# A nanobody against a PqqD family protein, edit by edit

Our target was a PqqD family protein from a Deltaproteobacteria bacterium.

Target sequence: MRDPPERRNPVKQECERFSPDTIVQATPGKTFSAVEDEVVILDLEKGTYFALDEVGRFVWERLQAPKGVEELEAAILETYEVEPDVCRNDLLELLADLDRQGLIEIVE

Starting nanobody: QVQLVETGGGLVQPGGSLRLSCTASGFTFSRSIMTWYRQAPGKQRELVAVIFPDADVTNYTDSVRGRFTISRDNTKNMVYLQMNSLKPEDTAVYYCNVFPSDSWGQGTQVTVSS

The two are predicted to dock like this:
Amino acid sequence: MRDPPERRNPVKQECERFSPDTIVQATPGKTFSAVEDEVVILDLEKGTYFALDEVGRFVWERLQAPKGVEELEAAILETYEVEPDVCRNDLLELLADLDRQGLIEIVE
Amino acid sequence: QVQLVETGGGLVQPGGSLRLSCTASGFTFSRSIMTWYRQAPGKQRELVAVIFPDADVTNYTDSVRGRFTISRDNTKNMVYLQMNSLKPEDTAVYYCNVFPSDSWGQGTQVTVSS
Repeated sequence: MRDPPERRNPVKQECERFSPDTIVQATPGKTFSAVEDEVVILDLEKGTYFALDEVGRFVWERLQAPKGVEELEAAILETYEVEPDVCRNDLLELLADLDRQGLIEIVE
Repeated sequence: QVQLVETGGGLVQPGGSLRLSCTASGFTFSRSIMTWYRQAPGKQRELVAVIFPDADVTNYTDSVRGRFTISRDNTKNMVYLQMNSLKPEDTAVYYCNVFPSDSWGQGTQVTVSS
């Protein structure tokens, strides 16, 4: 599915919720398991699911404990060959998607 | 082509038990997330239970937790739903499915009548 270019402004929204110092963690009580290289996360109450690719699975597994956004970015850069700007944008977009689905929470 | 055949439904008194079976074909069963759904008259189909390829990873809707048990046999391409302590509100047509397929079998009727 392809998003219209003008409908997404994730950088502006990420500045409002996710700064480098923001601490996030996975919302407790979700059922998930690895399926091949991915992870599938089920919200049985909503009847919905979210599937994450290899990098998304890496992030999800780390979010089983509270993690800073900058800490997550650094972990990705140390593990995968990706440009820093691409990494940050992709990470913020992932976190925004997970937040929208109720799969992560900000730790105050 | 995904094919799903549900069996084991019937009429049972409140407090009784039934075991539903689902025979699956047309996909790699051992790598699949298998589900049970149910649809009561006049209601939308609702998810009841899920089992991941790691058969230890399961979950249930709250209304059946502790009463129903999903299991699988990867050597026979079968998924099961053991239903204990049945209540009238469990009356529905039960369907198995392979996540995320939109192909459905005929289902099996479970009627719990006092």

Numbers simply run along each chain as shown. The structures and the binding effects, plausible as they may be, are computed predictions, not measurements.

## The third loop, facing Y49

We began with F99N, an edit in the binder's third CDR loop, with the starting design as the current lead. Following F99N, this binder was predicted to bind the target more strongly, by a plain margin. F99 had packed against the target's Y49, and N99 still did. What changed was around it: the binder's I33 and V50 now also packed on Y49, and T35 hydrogen-bonded to it. My inference is that a smaller side chain at 99 left its neighbors more room to share that tyrosine. F99N was carried forward.

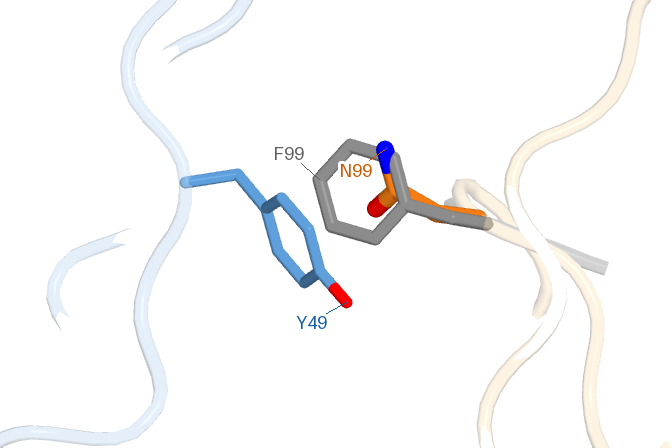
Close-up of F99N, with the old side chain in gray, the new one in orange and the target's Y49 in blue. Only one of the repeated predictions is pictured each time, with dashes for its possible hydrogen bonds; some don't hold up in repeat predictions, and the text doesn't count them.

## The second loop, at F52

The next variant carried F52G, in the second CDR loop. In the F52G variant, the bond with the target was predicted to be far weaker than in the current lead. F52 had been packing on four target residues: T31, F32, S33 and V40. For G52 the model offered no placement we could trust, so there were no new contacts to read. The likely reason is size: glycine has no side chain with which to replace the phenylalanine's broad hydrophobic surface. The current lead stayed as it was.

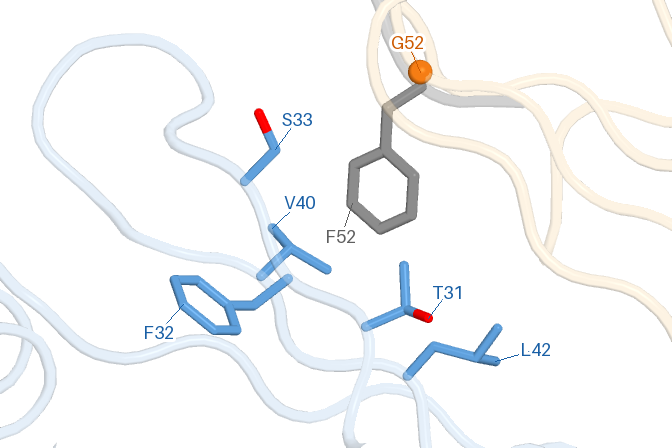
Close-up of F52G, the variant laid onto the earlier design's pose, with the target's T31, F32, S33, V40 and L42.

At the same position we then looked at F52M. Engagement of the target by the F52M variant was predicted to wane, and by a large margin. The contacts at stake were the same four, and again the modelled pose was too uncertain to say what M52 touched. Methionine is hydrophobic and fairly large, so greasiness alone was apparently not enough here. What it lacks is an aromatic ring, and that may be what this patch rewarded. F52 was kept.

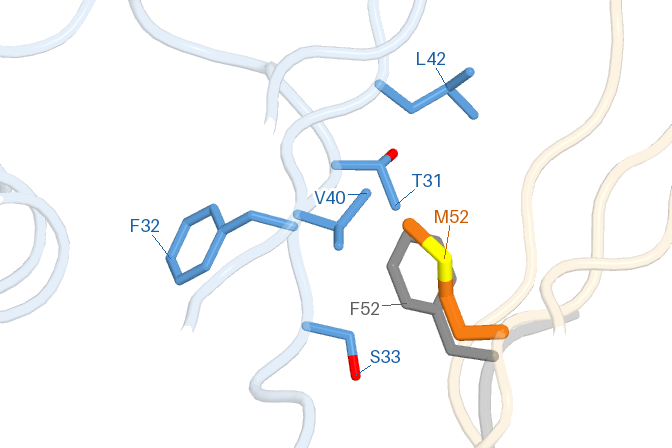
Close-up of F52M, with the target's T31, F32, S33, V40 and L42.

## The first and second loops, over V40, L42 and Y49

I33Y came next, in the first CDR loop. Outcome for I33Y: binder predicted to be looser than the current lead, a plain loss. I33 had packed on V40 and Y49 of the target. The variant came back without a dependable pose, so we could not see where Y33 went. One reading is that tyrosine, bulkier than isoleucine and carrying a polar hydroxyl, was hard to fit among those neighbors. I33 stayed in the lead.

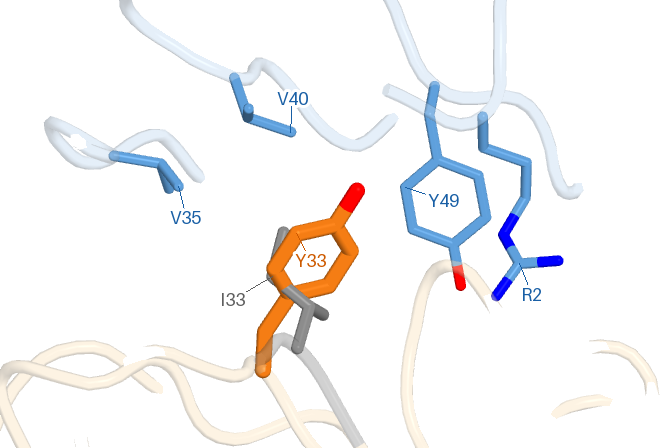
Close-up of I33Y, with the target's R2, V35, V40 and Y49.

Then V50N, in the second CDR loop. Following V50N, this binder was predicted to bind the target far more weakly. V50 had packed on L42 and Y49, and the model could not settle on a reliable arrangement for N50. Valine and asparagine are not very different in size, but they differ sharply in polarity. An amide next to a leucine probably gave up hydrophobic contact without an evident polar partner in return. The edit was set aside.

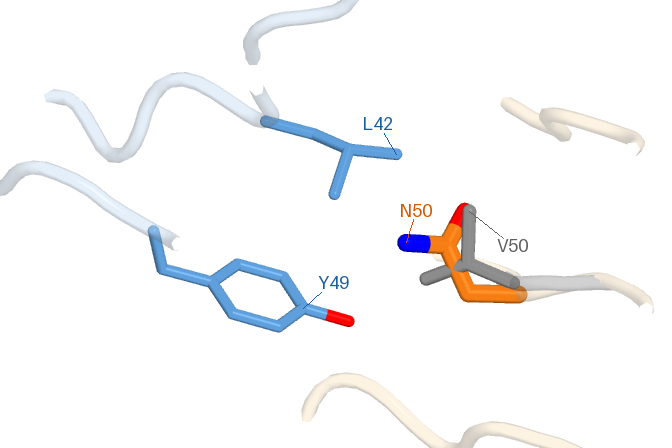
Close-up of V50N, the variant laid onto the earlier design's pose, with the target's L42 and Y49.

## The edges, near E36 and T31

R31G was an edit in the first CDR loop, where the binder faced a charged target residue. In the R31G variant, the bond with the target was predicted to be about as strong as in the current lead. That may surprise you, because R31 had packed on E36 and formed a salt bridge with it, while G31 made only marginal contact with V35. The inference is that this charge pair, at the edge of the interface, contributed little overall. With nothing clearly gained, R31 remained.

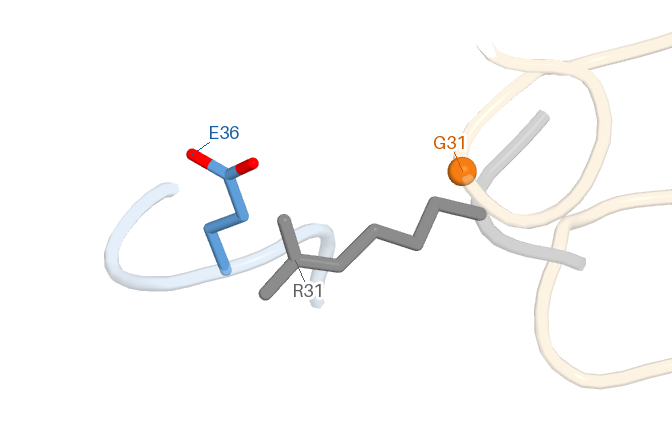
Close-up of R31G, with the target's E36.

Next was N59Y, at the far end of the second CDR loop. Engagement of the target by the N59Y variant was predicted to wane, again by a large margin. N59 had made a hydrogen bond to T31 and packed on both T31 and L44. No trustworthy position emerged for Y59. Tyrosine can hydrogen-bond too, so the simplest suspicion is its size: a much larger side chain where a small one had sat. N59 was retained.

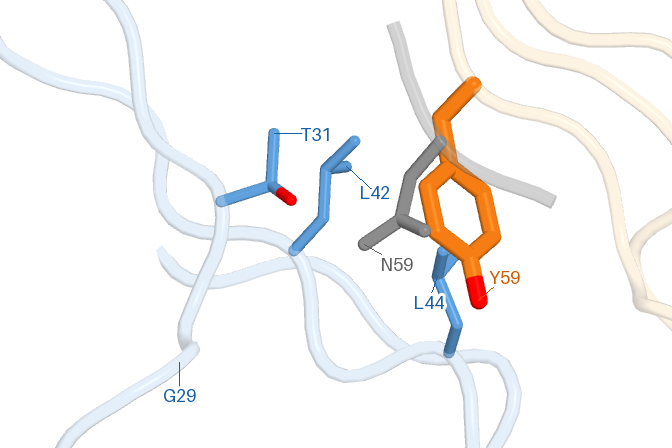
Close-up of N59Y, with the target's G29, T31, L42 and L44.

## The hydrophobic strands, revisited from 33 and 99

We returned to the first loop with I33M. Outcome for I33M: binder predicted to be tighter than the current lead, by a plain margin. I33 had packed on V40 and Y49; M33 kept both and added L42. Around it, F52 picked up V35 and L42 but let go of T31, V50 no longer packed on Y49, and T35 lost its hydrogen bond there. Methionine's longer hydrophobic chain plausibly reached more of this greasy surface. I33M joined the lead.

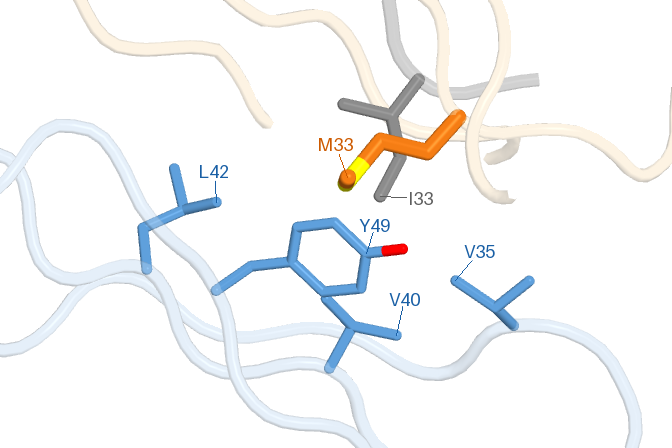
Close-up of I33M, with the target's V35, V40, L42 and Y49.

The following variant combined two edits in the third loop, N99M and P100R. Following N99M and P100R, this binder was predicted to bind the target far more strongly. N99 had packed on Y49 alone, whereas M99 packed on Y49 and V40. P100 had hardly met the target; R100 formed a salt bridge with E38, and its backbone hydrogen-bonded to Y49. Added hydrophobic contact and a new pairing of opposite charges both suit the result, but the edits came together, so we cannot divide the credit. Both were carried forward.

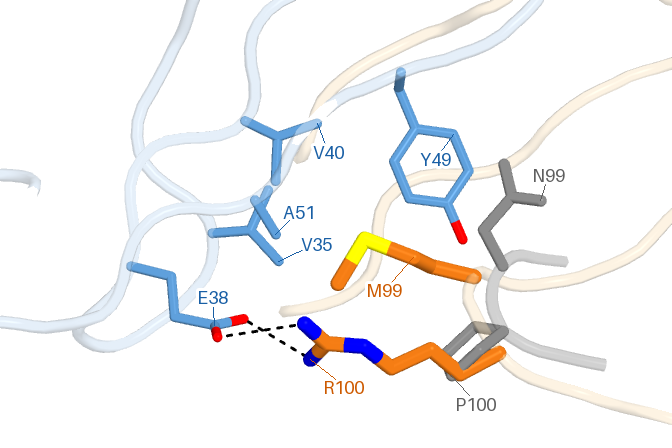
Close-up of N99M and P100R, with the target's V35, E38, V40, Y49 and A51.

## The first loop, from R31 to M34

Here the variant paired R31K with M34L. In the R31K and M34L variant, the bond with the target was predicted to be about as strong as in the current lead. By this stage R31 packed on E36 without a listed salt bridge, and K31 packed on it as well. Neither M34 nor L34 had a steady contact with the target. Both swaps preserved the general character of the side chain, positive for positive and hydrophobic for hydrophobic, which fits the flat result. Neither edit was adopted.

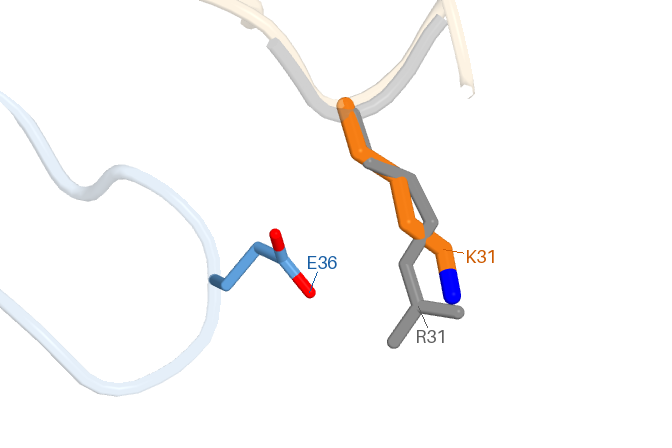
Close-up of R31K, with the target's E36.

Another pair followed: M33V in the first loop and N59R in the second. Engagement of the target by the M33V and N59R variant was predicted to wane by a large margin. M33 had packed on V40 and Y49, while N59 had hydrogen-bonded to T31 and packed on T31 and L44. Neither V33 nor R59 could be placed with confidence. Shortening one side chain and enlarging the other, with a charge added, could each have hurt, and this variant alone cannot separate them. The lead was unchanged.

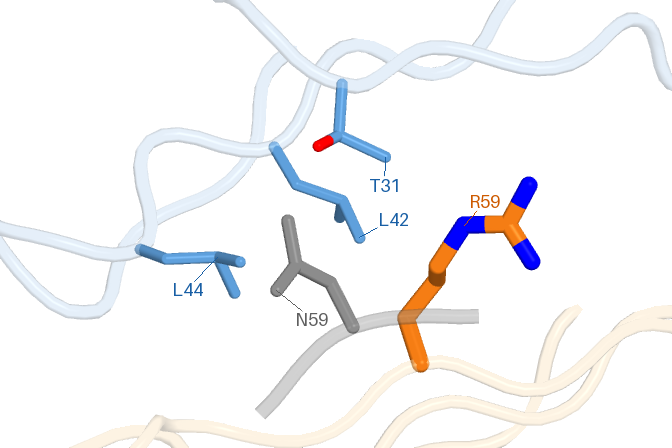
Close-up of N59R, with the target's T31, L42 and L44.

We then saw M34L by itself. Outcome for M34L: binder predicted to be on par with the current lead. There was no steady target contact at this position before the edit, and none after it. For a swap between two hydrophobic residues that do not meet the target, little change is what one would expect. M34 stayed.

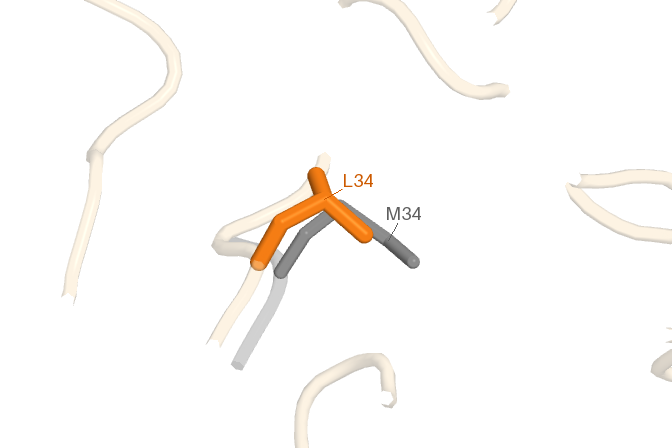
Close-up of M34L, where no target residue is close enough to be drawn.

Its former partner, R31K, was also examined alone. Following R31K, this binder was predicted to bind the target about as strongly as before. K31 packed on E36 just as R31 had. The positive charge was preserved, but since glycine had also held level here in an earlier lead, I would infer that the position is simply undemanding. R31 was left in place.

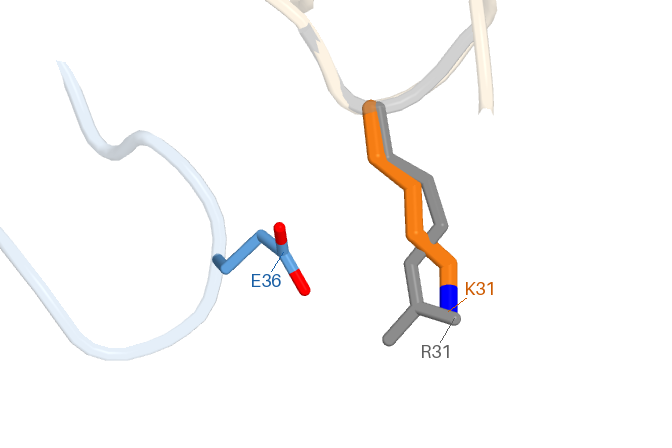
Close-up of R31K on its own, with the target's E36.

## The second loop, along T31, S33 and L42

N59L replaced the asparagine near T31 with a hydrophobic residue. In the N59L variant, the bond with the target was predicted to be far weaker than in the current lead. N59's hydrogen bond to T31, and its packing on T31 and L44, had no readable counterpart, because L59 was not placed reliably. Leucine cannot make a side-chain hydrogen bond, and that loss of polarity may have mattered even with L44 nearby. N59 was kept.

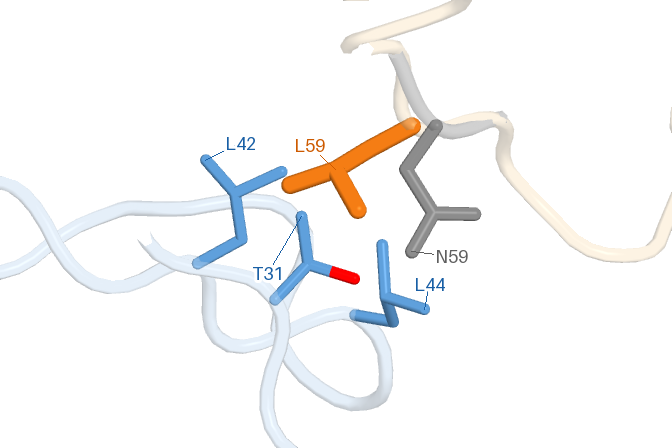
Close-up of N59L, the variant laid onto the earlier design's pose, with the target's T31, L42 and L44.

A few residues back in the same loop came D54E. Engagement of the target by the D54E variant was predicted to persist essentially unchanged. D54 had only grazed S33, and E54 did the same. The negative charge was conserved and the chain merely a little longer, so a neutral result seems reasonable at such a lightly used position. D54 remained in the lead.

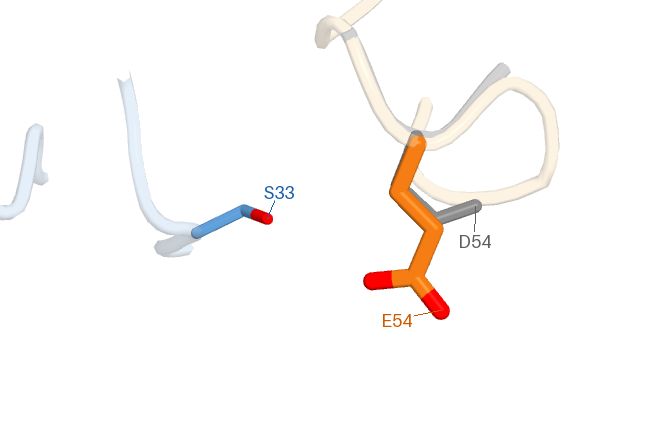
Close-up of D54E, with the target's S33.

V57L was tested next. Outcome for V57L: binder predicted to be looser than the current lead, a plain loss. Yet the contacts appeared to improve: V57 had packed on S33, and L57 packed on S33 and T31. The contact picture therefore does not explain the drop. Leucine's extra bulk may have carried a cost that a contact list does not show, but that is only a guess. V57 was retained.

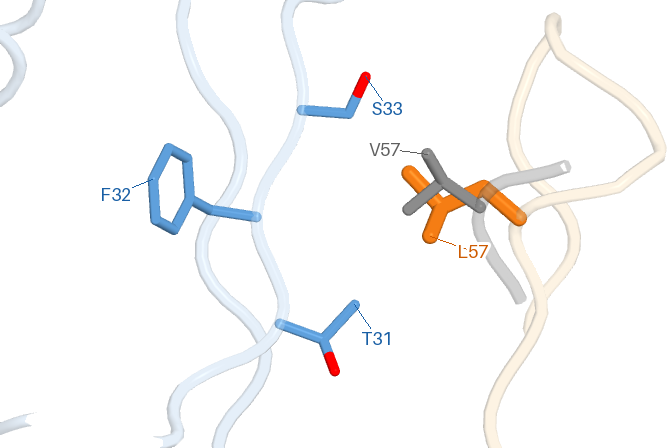
Close-up of V57L, with the target's T31, F32 and S33.

The next variant joined F52N to D54E. Following F52N and D54E, this binder was predicted to bind the target far more weakly. F52 now packed on F32, S33, V35, V40 and L42; N52 kept only a hydrogen bond to S33. E54 lost even the faint touch at S33. Elsewhere, M33 stopped packing on Y49 and V57 on S33, though R100 gained packing on Y49. Because D54E alone had been neutral, the loss probably came mainly from trading a hydrophobic ring for a small polar group. Neither edit was kept.

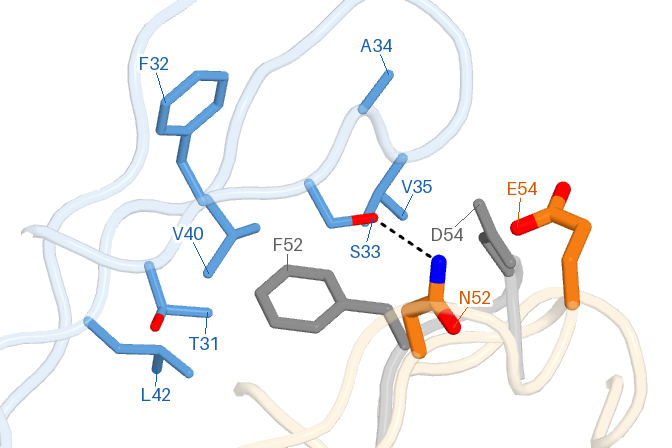
Close-up of F52N and D54E, with the target's T31, F32, S33, A34, V35, V40 and L42.

D54A and N59Y were then combined. In the D54A and N59Y variant, the bond with the target was predicted to be far weaker than in the current lead. This time Y59 could be seen: it packed on T31, L42 and L44 and hydrogen-bonded to S33, in place of N59's bond to T31. A54 lost the slight touch at S33. M99 gained V35, but V50 lost L42, and F52 lost both F32 and L42. The bulky tyrosine may have displaced its neighbors. N59Y had also fallen far on its own in an earlier lead; D54A was never isolated. The lead stood.

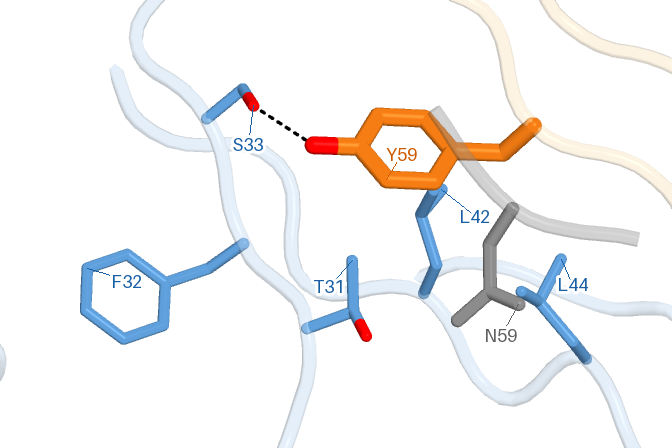
Close-up of N59Y, with the target's T31, F32, S33, L42 and L44.

F52W put a larger aromatic residue at 52. Engagement of the target by the F52W variant was predicted to wane by a large margin. W52 still packed on S33, V35, V40 and L42, losing only F32. Around it, R31 lost E36, P53 lost V35 and V57 lost S33, while N59 gained L42, M99 gained V35 and the backbone of L47 hydrogen-bonded to that of G47. Tryptophan's greater size probably disturbed the surroundings more than its own contacts could repay. F52 was kept.

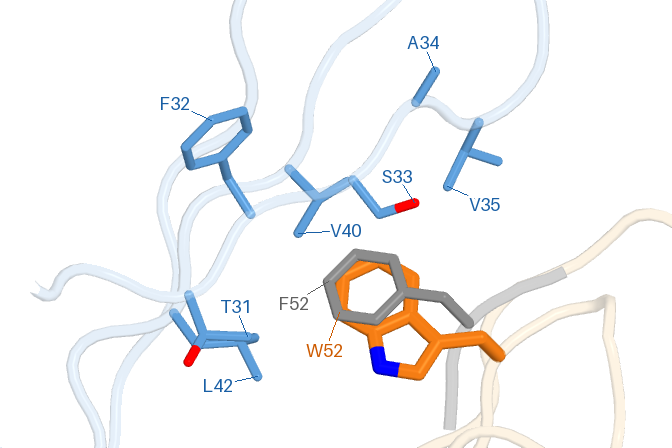
Close-up of F52W, with the target's T31, F32, S33, A34, V35, V40 and L42.

## The assembled interface

The overall best was therefore the lead carrying I33M, F99M and P100R relative to the start, and it was predicted to bind far more strongly than that starting design.

Final nanobody: QVQLVETGGGLVQPGGSLRLSCTASGFTFSRSMMTWYRQAPGKQRELVAVIFPDADVTNYTDSVRGRFTISRDNTKNMVYLQMNSLKPEDTAVYYCNVMRSDSWGQGTQVTVSS

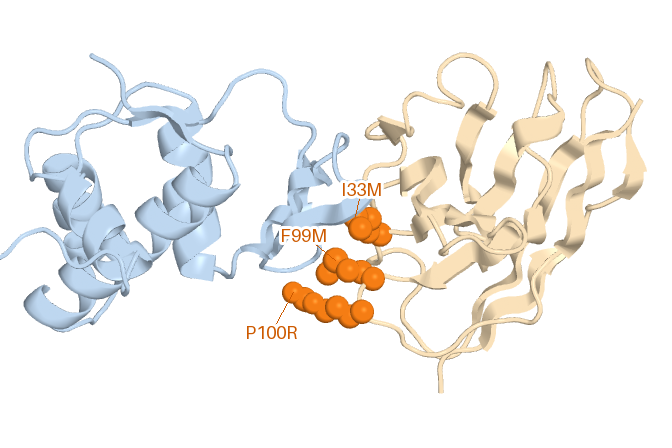
The whole final complex, target in pale blue and binder in pale orange, with the side chains that differ from the start as orange spheres.

## What this target wants from a binder

The predictions favored a hydrophobic center with a few well-placed polar contacts. Position 52 was the most thoroughly tested, and phenylalanine was best: glycine, methionine and tryptophan each cost a great deal, as did asparagine alongside D54E. So keep an aromatic ring there, but not a larger one.

Position 50 favored compact, hydrophobic valine over polar asparagine. At 33, a flexible hydrophobic chain did best, with methionine ahead of isoleucine and tyrosine behind it; valine was seen only beside N59R, so its own effect is open. At 99, asparagine improved on phenylalanine, and methionine then came in with the large gain shared with P100R. Arginine at 100 offers a positive charge to the target's E38, but its separate worth is unknown.

Position 59 favored small, polar asparagine. Tyrosine and leucine each fell far by themselves, and arginine did so in company with M33V. Position 57 preferred valine to leucine, for reasons the contacts leave unclear.

Other places looked forgiving. R31 tolerated lysine and, in an earlier lead, glycine; M34L and D54E were also neutral. L47 and P53 touched the target but were never varied, so their importance remains untested. On these predictions, the advice is to protect F52, V50 and N59, build hydrophobic contact around V40 and Y49, and avoid extra bulk at 52 and 59 or lost hydrophobicity at 50 and 52.